Side-chain swaps in a nanobody designed against a Chitinophaga TfoX/Sxy family protein

The target, a TfoX/Sxy family protein from Chitinophaga (possibly one domain of it): MSSLSLTDRLRQLLAGIPGIEEKKMFGRTAFKLDGKLCITAGGGKLMCRIDPAMHAAYLQEEGCSEMLMRSKPVKGYIYVDEAVMPTKKTLERWVNLSIAFTRTVKK

The starting binder, a 119-residue nanobody: QVQLVESGGGLVQAGGTLKLSCAASGSTSNIAGMAWYRQAPGKQRELVASILGGVDINYADSVKGRFTISKDNAENTLYLRMNSLKPEDTAVYYCKALSLTRYNDDEYWGQGTQVTVSS

In silico complex, binder last:
């Protein structure tokens, strides 16, 4: 079990969910849900698309950090360190939060 | 919308150096990541180097130690400094940008710049 990469753990959890598409993105493995970016894995971290209203609250949690570009946070996107998700349950929480928000996104 | 314009390509002998530039314009405030890709004739387009979230830098194994990606935030310009060039680096090099907003995730590509490395 400890030999599974974060990417493989994520892939297993998303298996069988209709509308999930895996692709490479900027050296990470990205999963889109119905054509919308949902969650990625790489470098020992998830990058989660989450409810922007909860962005600040999630950043207070251990292992969560800002995604910054041009020195500004990208609201609604956070990194979560694999170390704070050692079990299936702890990983599933972030996966479910990302799926739930992504399903509200209109293209 | 985001426009990306690459420059700096050309013909260079093996062992040489080139510096590629990618100027971004338009709605650049939501750019969350930028990257260089390349495509040699008959091959799939492949990631060369990327910057995501300002600090998450990745390189393809084939270019590690030889290529350096960097970004000038004031000029919205992505760079790729390519040292110790090899004939197998010959390709069209494309700039890619990822724009992330609350509700949209859009990708933009440049038109590419040719790099040819002669033996």
């Amino acid at each position: 079990m400890s030999s599974l990469s974060l990417t493989d753990r994520l892939r297993q959890l998303l298996a069988g969910i209709p509308g999930i598409e895996e692709k490479k993105m900027f050296g990470r493995t990205a999963f889109k849900l119905d054509g919308k970016l949902c969650i990625t894995a790489g470098g020992g971290k998830l990058m989660c698309r989450i409810d922007p209203a909860m962005h600040a609250a999630y950043l207070q949690e251990e292992g969560c950090s800002e995604m910054l570009m041009r020195s500004k946070p990208v609201k609604g996107y956070i990194y979560v360190d694999e170390a704070v998700m050692p079990t299936k349950k702890t990983l599933e929480r972030w996966v479910n939060l990302s799926i739930a928000f992504t399903r509200t996104v209109k293209k | 919308q985001v426009q990306l314009v690459e420059s700096g390509g050309g013909l260079v002998q093996a062992g040489g150096t080139l510096k590629l530039s990618c100027a971004a314009s338009g709605s650049t405030s939501n750019i969350a990541g930028m990257a260089w890709y390349r495509q040699a004739p008959g091959k799939q387009r492949e990631l060369v180097a990327s910057i995501l979230g300002g600090v998450d830098i990745n390189y393809a194994d084939s270019v590690k130690g030889r290529f350096t990606i960097s970004k000038d935030n004031a000029e919205n310009t992505l760079y790729l400094r390519m040292n110790s060039l090899k004939p197998e680096d010959t390709a069209v090099y494309y700039c890619k940008a990822l724009s992330l907003t609350r509700y949209n995730d859009d990708e933009y590509w440049g038109q590419g710049t040719q790099v040819t490395v002669s033996s």

The site on the target combines strands and loops with parts of helices. It offers nonpolar side chains, including Met25, Phe26, Leu37, Met67 and Met69, among basic ones such as Arg28, Arg49 and Arg70. The nanobody meets it with all three CDR loops and some framework residues. Numbering is sequential along each chain, and every swap is in the binder. Both the structures and the effect of each swap are inferred by computation, not measured.

1. Gly53Arg, in CDR2, ranks far worse than the starting design. The glycine makes a backbone hydrogen bond with target Leu68, whereas the mutant cannot be placed reliably on the target. A long, positive side chain may be hard to fit near this basic surface, or the loop may need glycine's flexibility.

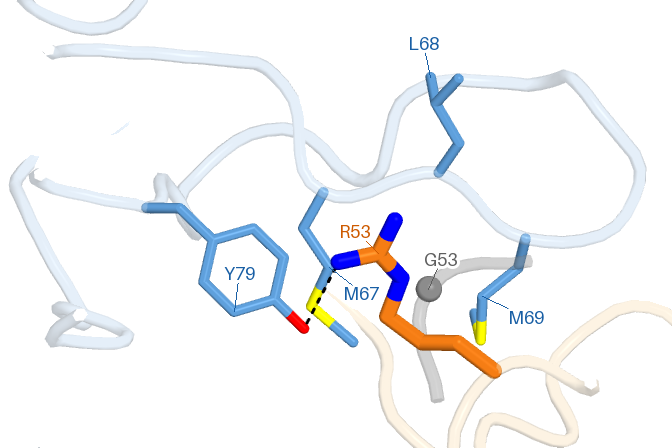
Gly53Arg near target Met67, Leu68, Met69 and Tyr79, with the old residue gray, the new one orange and target residues blue. These views use one predicted model apiece and draw its polar contacts as dashes; the text follows the consensus of the predictions, so the two can differ.

2. Tyr103Trp, in CDR3, leaves predicted affinity about the same. The tyrosine only grazes target Arg49, Val105 and Lys106. Tryptophan gains a backbone hydrogen bond to that arginine, while binder Gly53 loses its bond to target Leu68. The starting design remains the current lead.

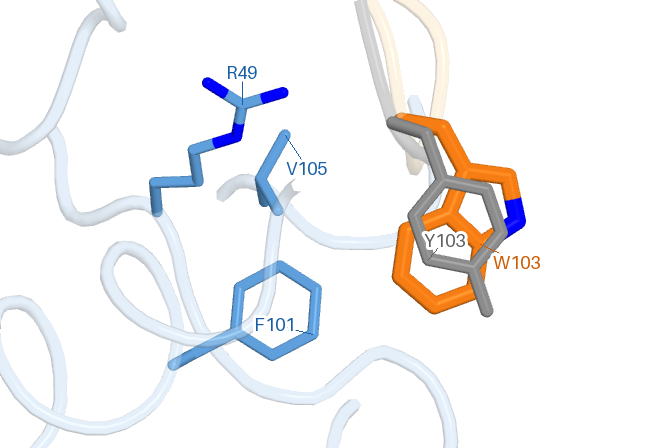
Tyr103Trp with target Arg49, Phe101 and Val105.

3. With Ser29Gly, in CDR1, predicted affinity is essentially unchanged. Either residue just brushes target Arg70, so the hydroxyl seems to contribute little. The bond from binder Gly53 to target Leu68 disappears again without evident cost, which suggests that it is dispensable.

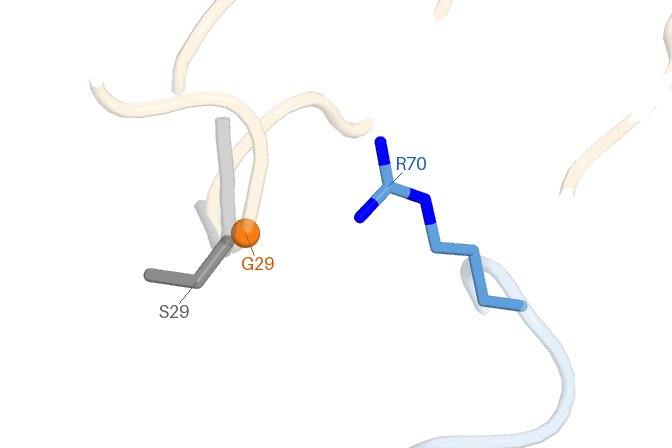
Ser29Gly beside target Arg70.

4. The CDR2 mutant Gly54Thr ranks level with the current lead. Threonine keeps the backbone hydrogen bond with target Leu68 and also rests against that residue. Binder Asn73 gains a backbone hydrogen bond to target Arg70, and binder Gly53 loses its own to target Leu68. A side chain fits here, but brings no net advantage.

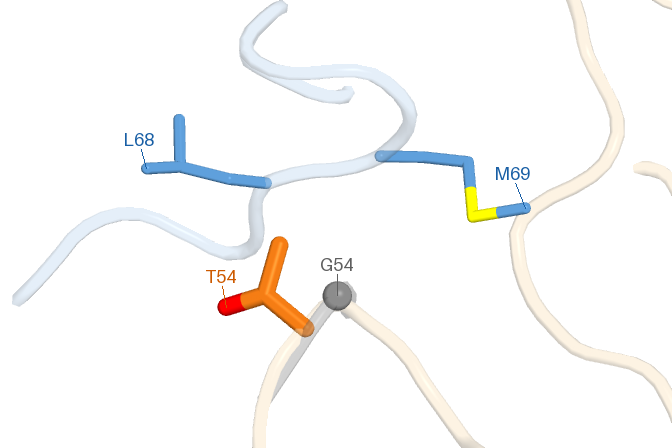
Gly54Thr with target Leu68 and Met69.

5. Tyr103Gly makes little difference to predicted affinity. Glycine, like tyrosine, lies at the fringe of target Arg49, Val105 and Lys106. Since the ring can be enlarged or removed with the same result, it probably does little for the starting design.

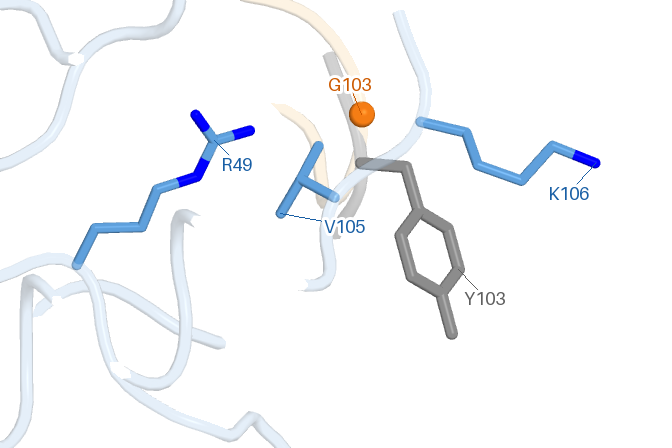
Tyr103Gly with target Arg49, Val105 and Lys106.

6. With Ser50Ala, in CDR2, predicted affinity rises. Serine lies against target Phe26 and hydrogen-bonds to its backbone. Alanine keeps only the packing, and the bond from binder Gly53 to target Leu68 also goes. A methyl group may suit the aromatic ring better than a hydroxyl, which must shed water to be buried. This mutant becomes the current lead.

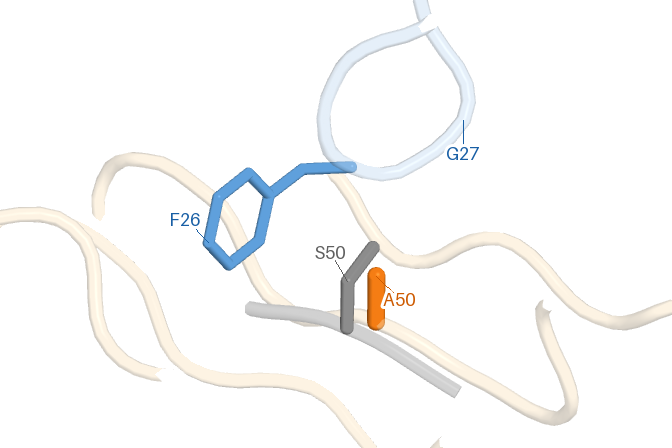
Ser50Ala with target Phe26 and Gly27.

7. Leu52Ser, also in CDR2, makes predicted affinity fall sharply. Leucine rests against target Arg28 and Met67, but with serine no dependable arrangement of the complex emerges. The likely cause is the loss of nonpolar surface, which a small hydroxyl side chain cannot replace.

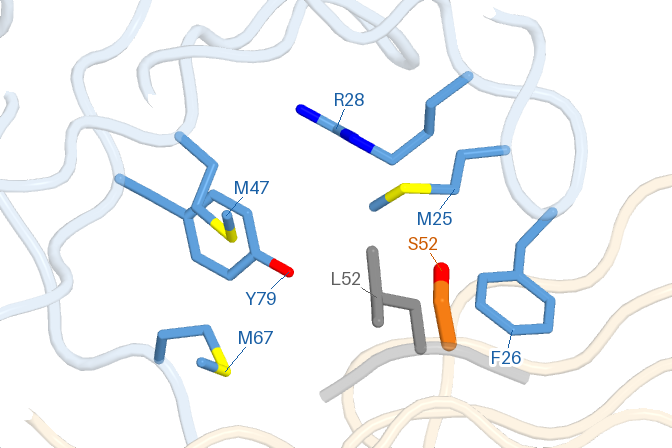
Leu52Ser among target Met25, Phe26, Arg28, Met47, Met67 and Tyr79.

8. Lys96Tyr and Asn104Ile, made together in CDR3, rank worse. Residue 96 still meets target Phe26, and residue 104 stays marginal to target Arg49 and Tyr77. Binder Tyr37 and Leu47 gain contacts with target Phe26, but binder Asn58 leaves target Gly27, and binder Lys71 comes close to the like charge of target Arg70. These mixed changes do not clearly explain the result, and neither swap can be blamed alone.

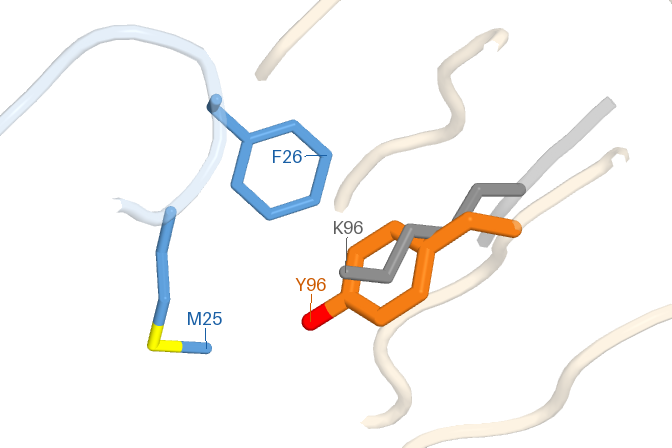
Lys96Tyr with target Met25 and Phe26.

9. For Arg102Pro, in CDR3, predicted affinity is higher. Arginine contacts target Pro52. Proline keeps that contact, adds target Lys75 and Gly76, and accepts a backbone hydrogen bond from target Arg49. Elsewhere, binder Ala32 reaches target Val74 and binder Tyr37 bonds to the backbone of target Phe26, while binder Asn58 leaves target Gly27. Proline may hold the loop in a complementary shape, and removing a positive charge near basic residues may also help. The swap is carried forward.

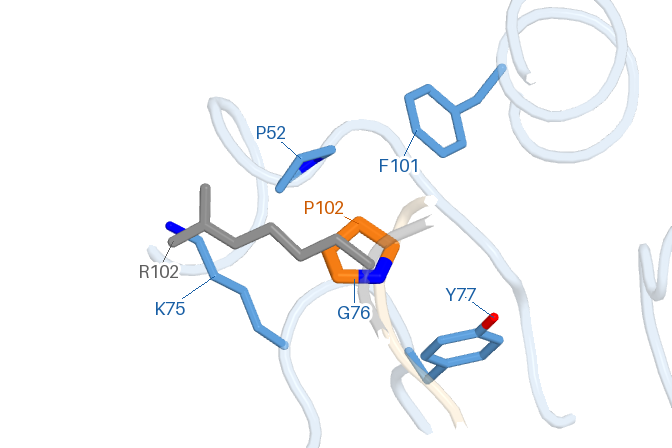
Arg102Pro with target Pro52, Lys75, Gly76, Tyr77 and Phe101.

10. Ser29Gly, now made in the new current lead, ranks about the same. Contact with target Arg70 remains faint, and binder Asn58 regains target Gly27. In both backgrounds, this serine appears to matter little.

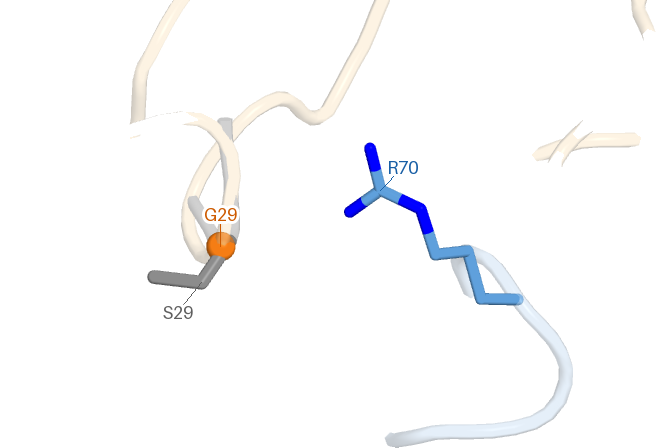
Ser29Gly near target Arg70.

11. When Ala32Leu in CDR1 is combined with Gly54Tyr in CDR2, predicted affinity is far lower. Residue 32 shifts from target Val74 to target Met67 and Met69, and residue 54 loses its backbone bond with target Leu68. Binder Leu52 and Leu100 both lose target Met67, and binder Tyr37 loses its bond to target Phe26. Added bulk plausibly displaces established contacts, though the share of each swap is unknown.

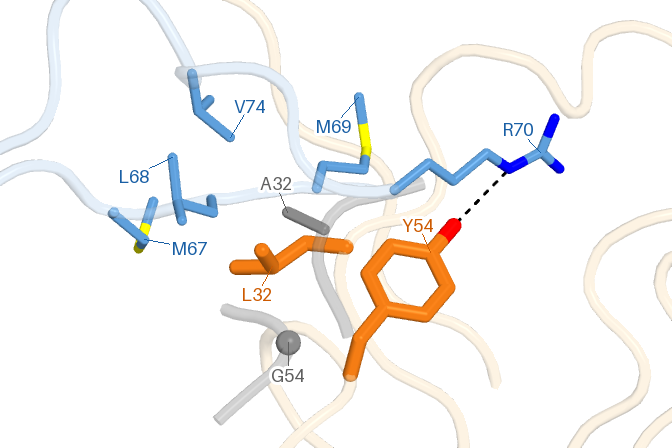
Ala32Leu and Gly54Tyr with target Met67, Leu68, Met69, Arg70 and Val74.

12. With Leu52Val, predicted affinity holds steady. Leucine contacts target Met67, whereas valine contacts target Phe26, and binder Asp56 adds packing against target Arg28. Set beside the serine mutant, this suggests that position 52 needs nonpolar character more than one exact shape or partner. The current lead keeps leucine.

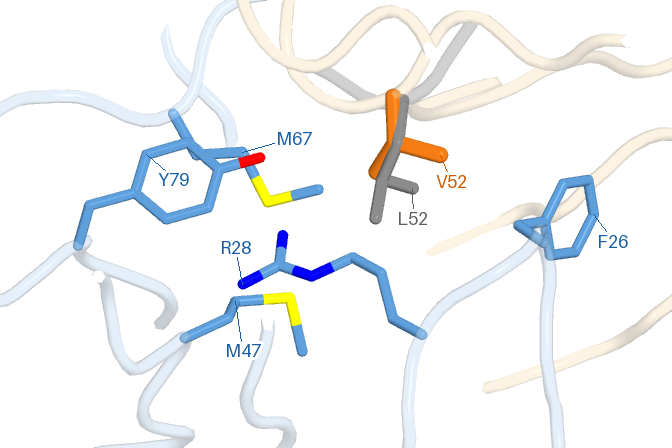
Leu52Val among target Phe26, Arg28, Met47, Met67 and Tyr79.

13. Leu98Phe, in CDR3, ranks far worse. The ring retains leucine's contacts with target Met25 and Phe26 and also reaches target Leu37. However, binder Ala32 and Leu100 both part from target Val74, and binder Tyr37 no longer bonds to target Phe26. The larger, rigid side chain may act as a wedge, gaining a local contact at the expense of the wider fit.

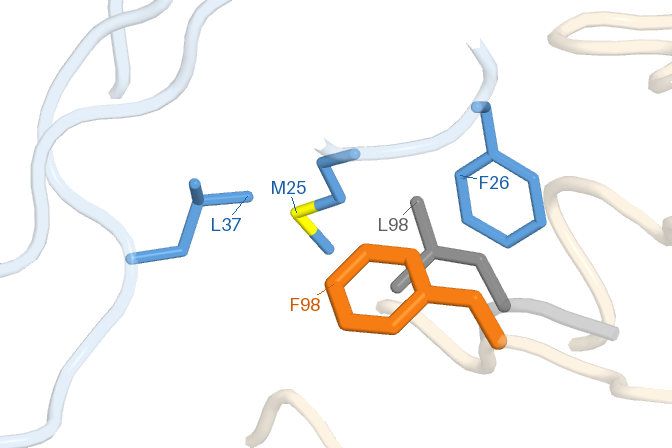
Leu98Phe with target Met25, Phe26 and Leu37.

14. Tyr103Phe leaves predicted affinity much as it is. In the current lead, the tyrosine now lies against target Phe101, and phenylalanine does the same. The hydroxyl appears unnecessary for this contact between aromatic residues.

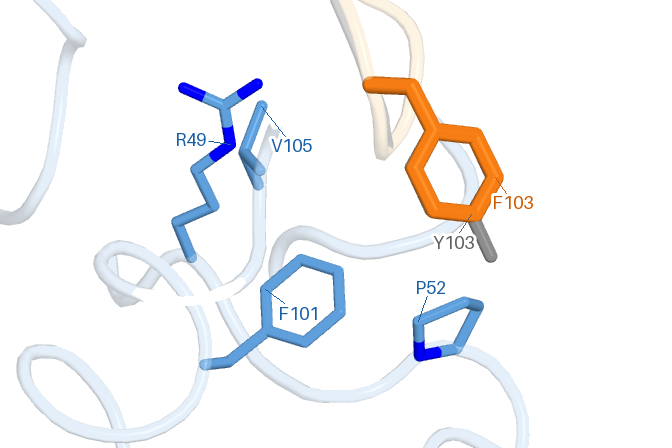
Tyr103Phe with target Arg49, Pro52, Phe101 and Val105.

15. Ile51Thr, in CDR2, ranks alongside the current lead. Neither residue has more than a glancing contact with target Phe26, which may be why a polar group is tolerated. Binder Asn58 picks up target Gly27 without evident benefit.

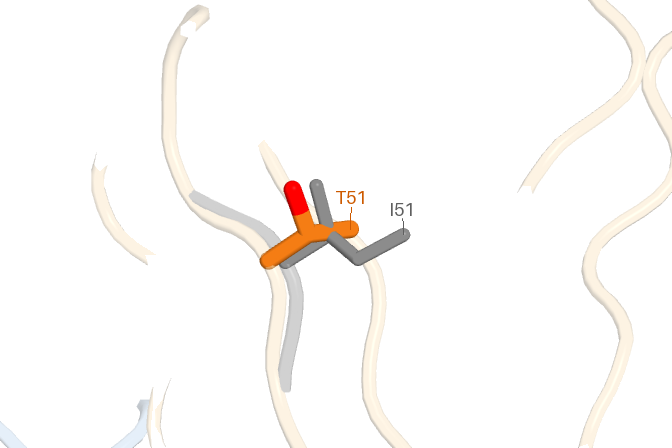
Ile51Thr, with no target residue close enough to be drawn.

16. Ile51Val produces no appreciable shift in predicted affinity. Valine is one carbon smaller and just as peripheral to target Phe26. Unlike its neighbours at binder positions 50 and 52, this side chain seems to take little part in recognition, and isoleucine stays.

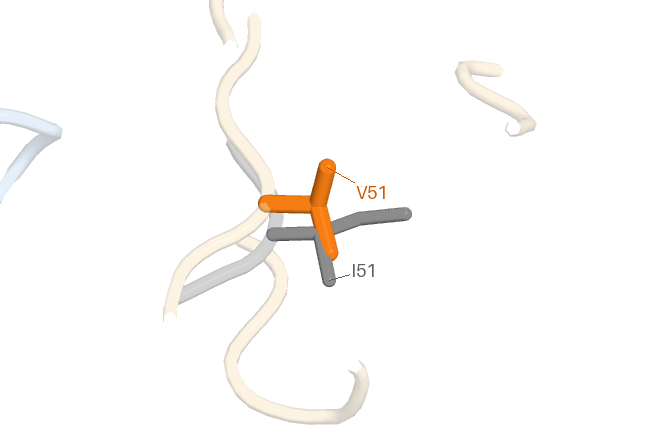
Ile51Val, with no target residue within drawing range.

17. Val55Thr and Asp56Glu are made together in CDR2, and predicted affinity rises. Residue 55 has no lasting target contact in either form. Glutamate preserves aspartate's salt bridge with target Arg28 and also packs against it, while binder Asn58 regains target Gly27. The extra methylene may let the acid lie along the arginine, but no mutant separates the two swaps. Both pass into the current lead.

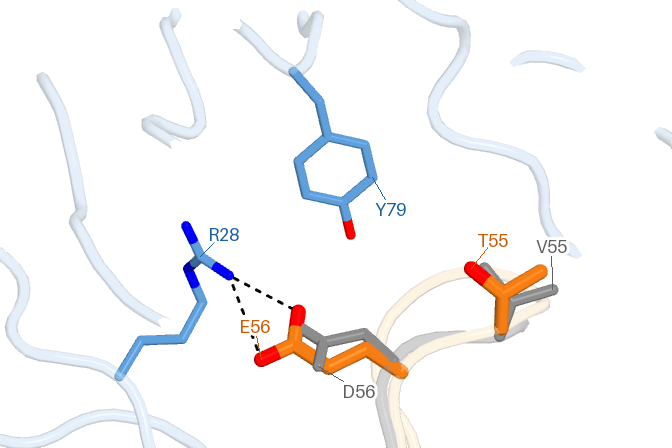
Val55Thr and Asp56Glu with target Arg28 and Tyr79.

18. For Gly54Gln, predicted affinity is about the same. Glutamine keeps the backbone bond with target Leu68, packs against it, and hydrogen-bonds to the backbone of target Arg70 and Ser71. Binder Tyr37 loses its bond to target Phe26. The new bonds may do little more than replace bonds to water, and glycine is retained.

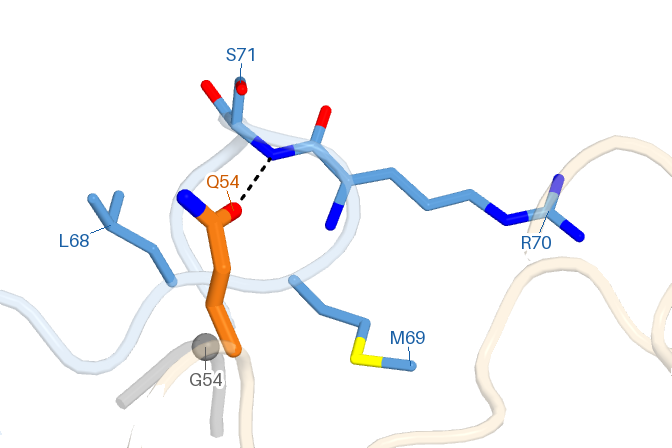
Gly54Gln with target Leu68, Met69, Arg70 and Ser71.

19. With the CDR3 pair Thr101Tyr and Pro102Gln, predicted affinity falls steeply. Threonine's backbone bond to target Tyr77 is lost, and the tyrosine finds no stable partner. Glutamine only skims target Arg49 and Tyr77, giving up proline's backbone bond and its packing with target Pro52, Lys75 and Gly76. The loop probably loses its fitted shape, through either swap or both.

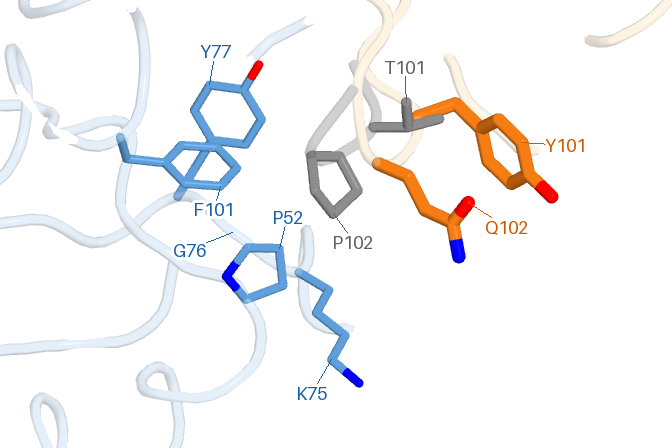
Thr101Tyr and Pro102Gln with target Pro52, Lys75, Gly76, Tyr77 and Phe101.

The best design overall is mutant 17, which carries Ser50Ala, Val55Thr, Asp56Glu and Arg102Pro. It ranks far better than the start, and its interface is predicted with confidence.

Its sequence: QVQLVESGGGLVQAGGTLKLSCAASGSTSNIAGMAWYRQAPGKQRELVAAILGGTEINYADSVKGRFTISKDNAENTLYLRMNSLKPEDTAVYYCKALSLTPYNDDEYWGQGTQVTVSS

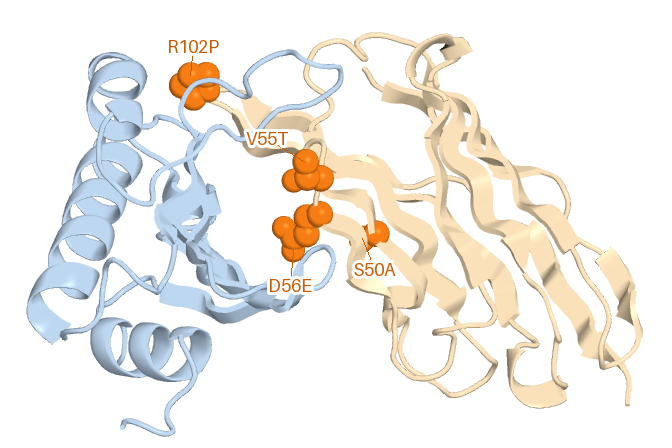
The whole final complex, with the target pale blue, the binder pale orange and the side chains that differ from the start as orange spheres.

Against this target, the predictions favor closely fitted nonpolar packing in two places. Target Phe26 is surrounded by binder Ala35, Ala50, Lys96 and Leu98, with alanine preferred to serine at 50 and leucine to phenylalanine at 98. Target Met67 and Val74 are covered by binder Leu52, Leu100 and Ala32, and valine serves about equally at 52. Acidic residues meet the basic parts of the site: binder Asp105 pairs with target Arg49, and binder Glu56, favored together with Thr55, pairs with target Arg28. The binder's backbone at 54, 101 and 102 bonds to target Leu68, Tyr77 and Arg49 respectively, with proline the best residue tried at 102.

The predictions disfavor arginine at binder position 53, serine at 52 and phenylalanine at 98, as well as the pairs Ala32Leu with Gly54Tyr, Lys96Tyr with Asn104Ile, and Thr101Tyr with Pro102Gln. Binder positions 29, 51 and 103 tolerate the swaps tried, and 54 accepts threonine or glutamine, both of which preserve its backbone bond. Extra bulk is best avoided wherever it would displace the existing packing.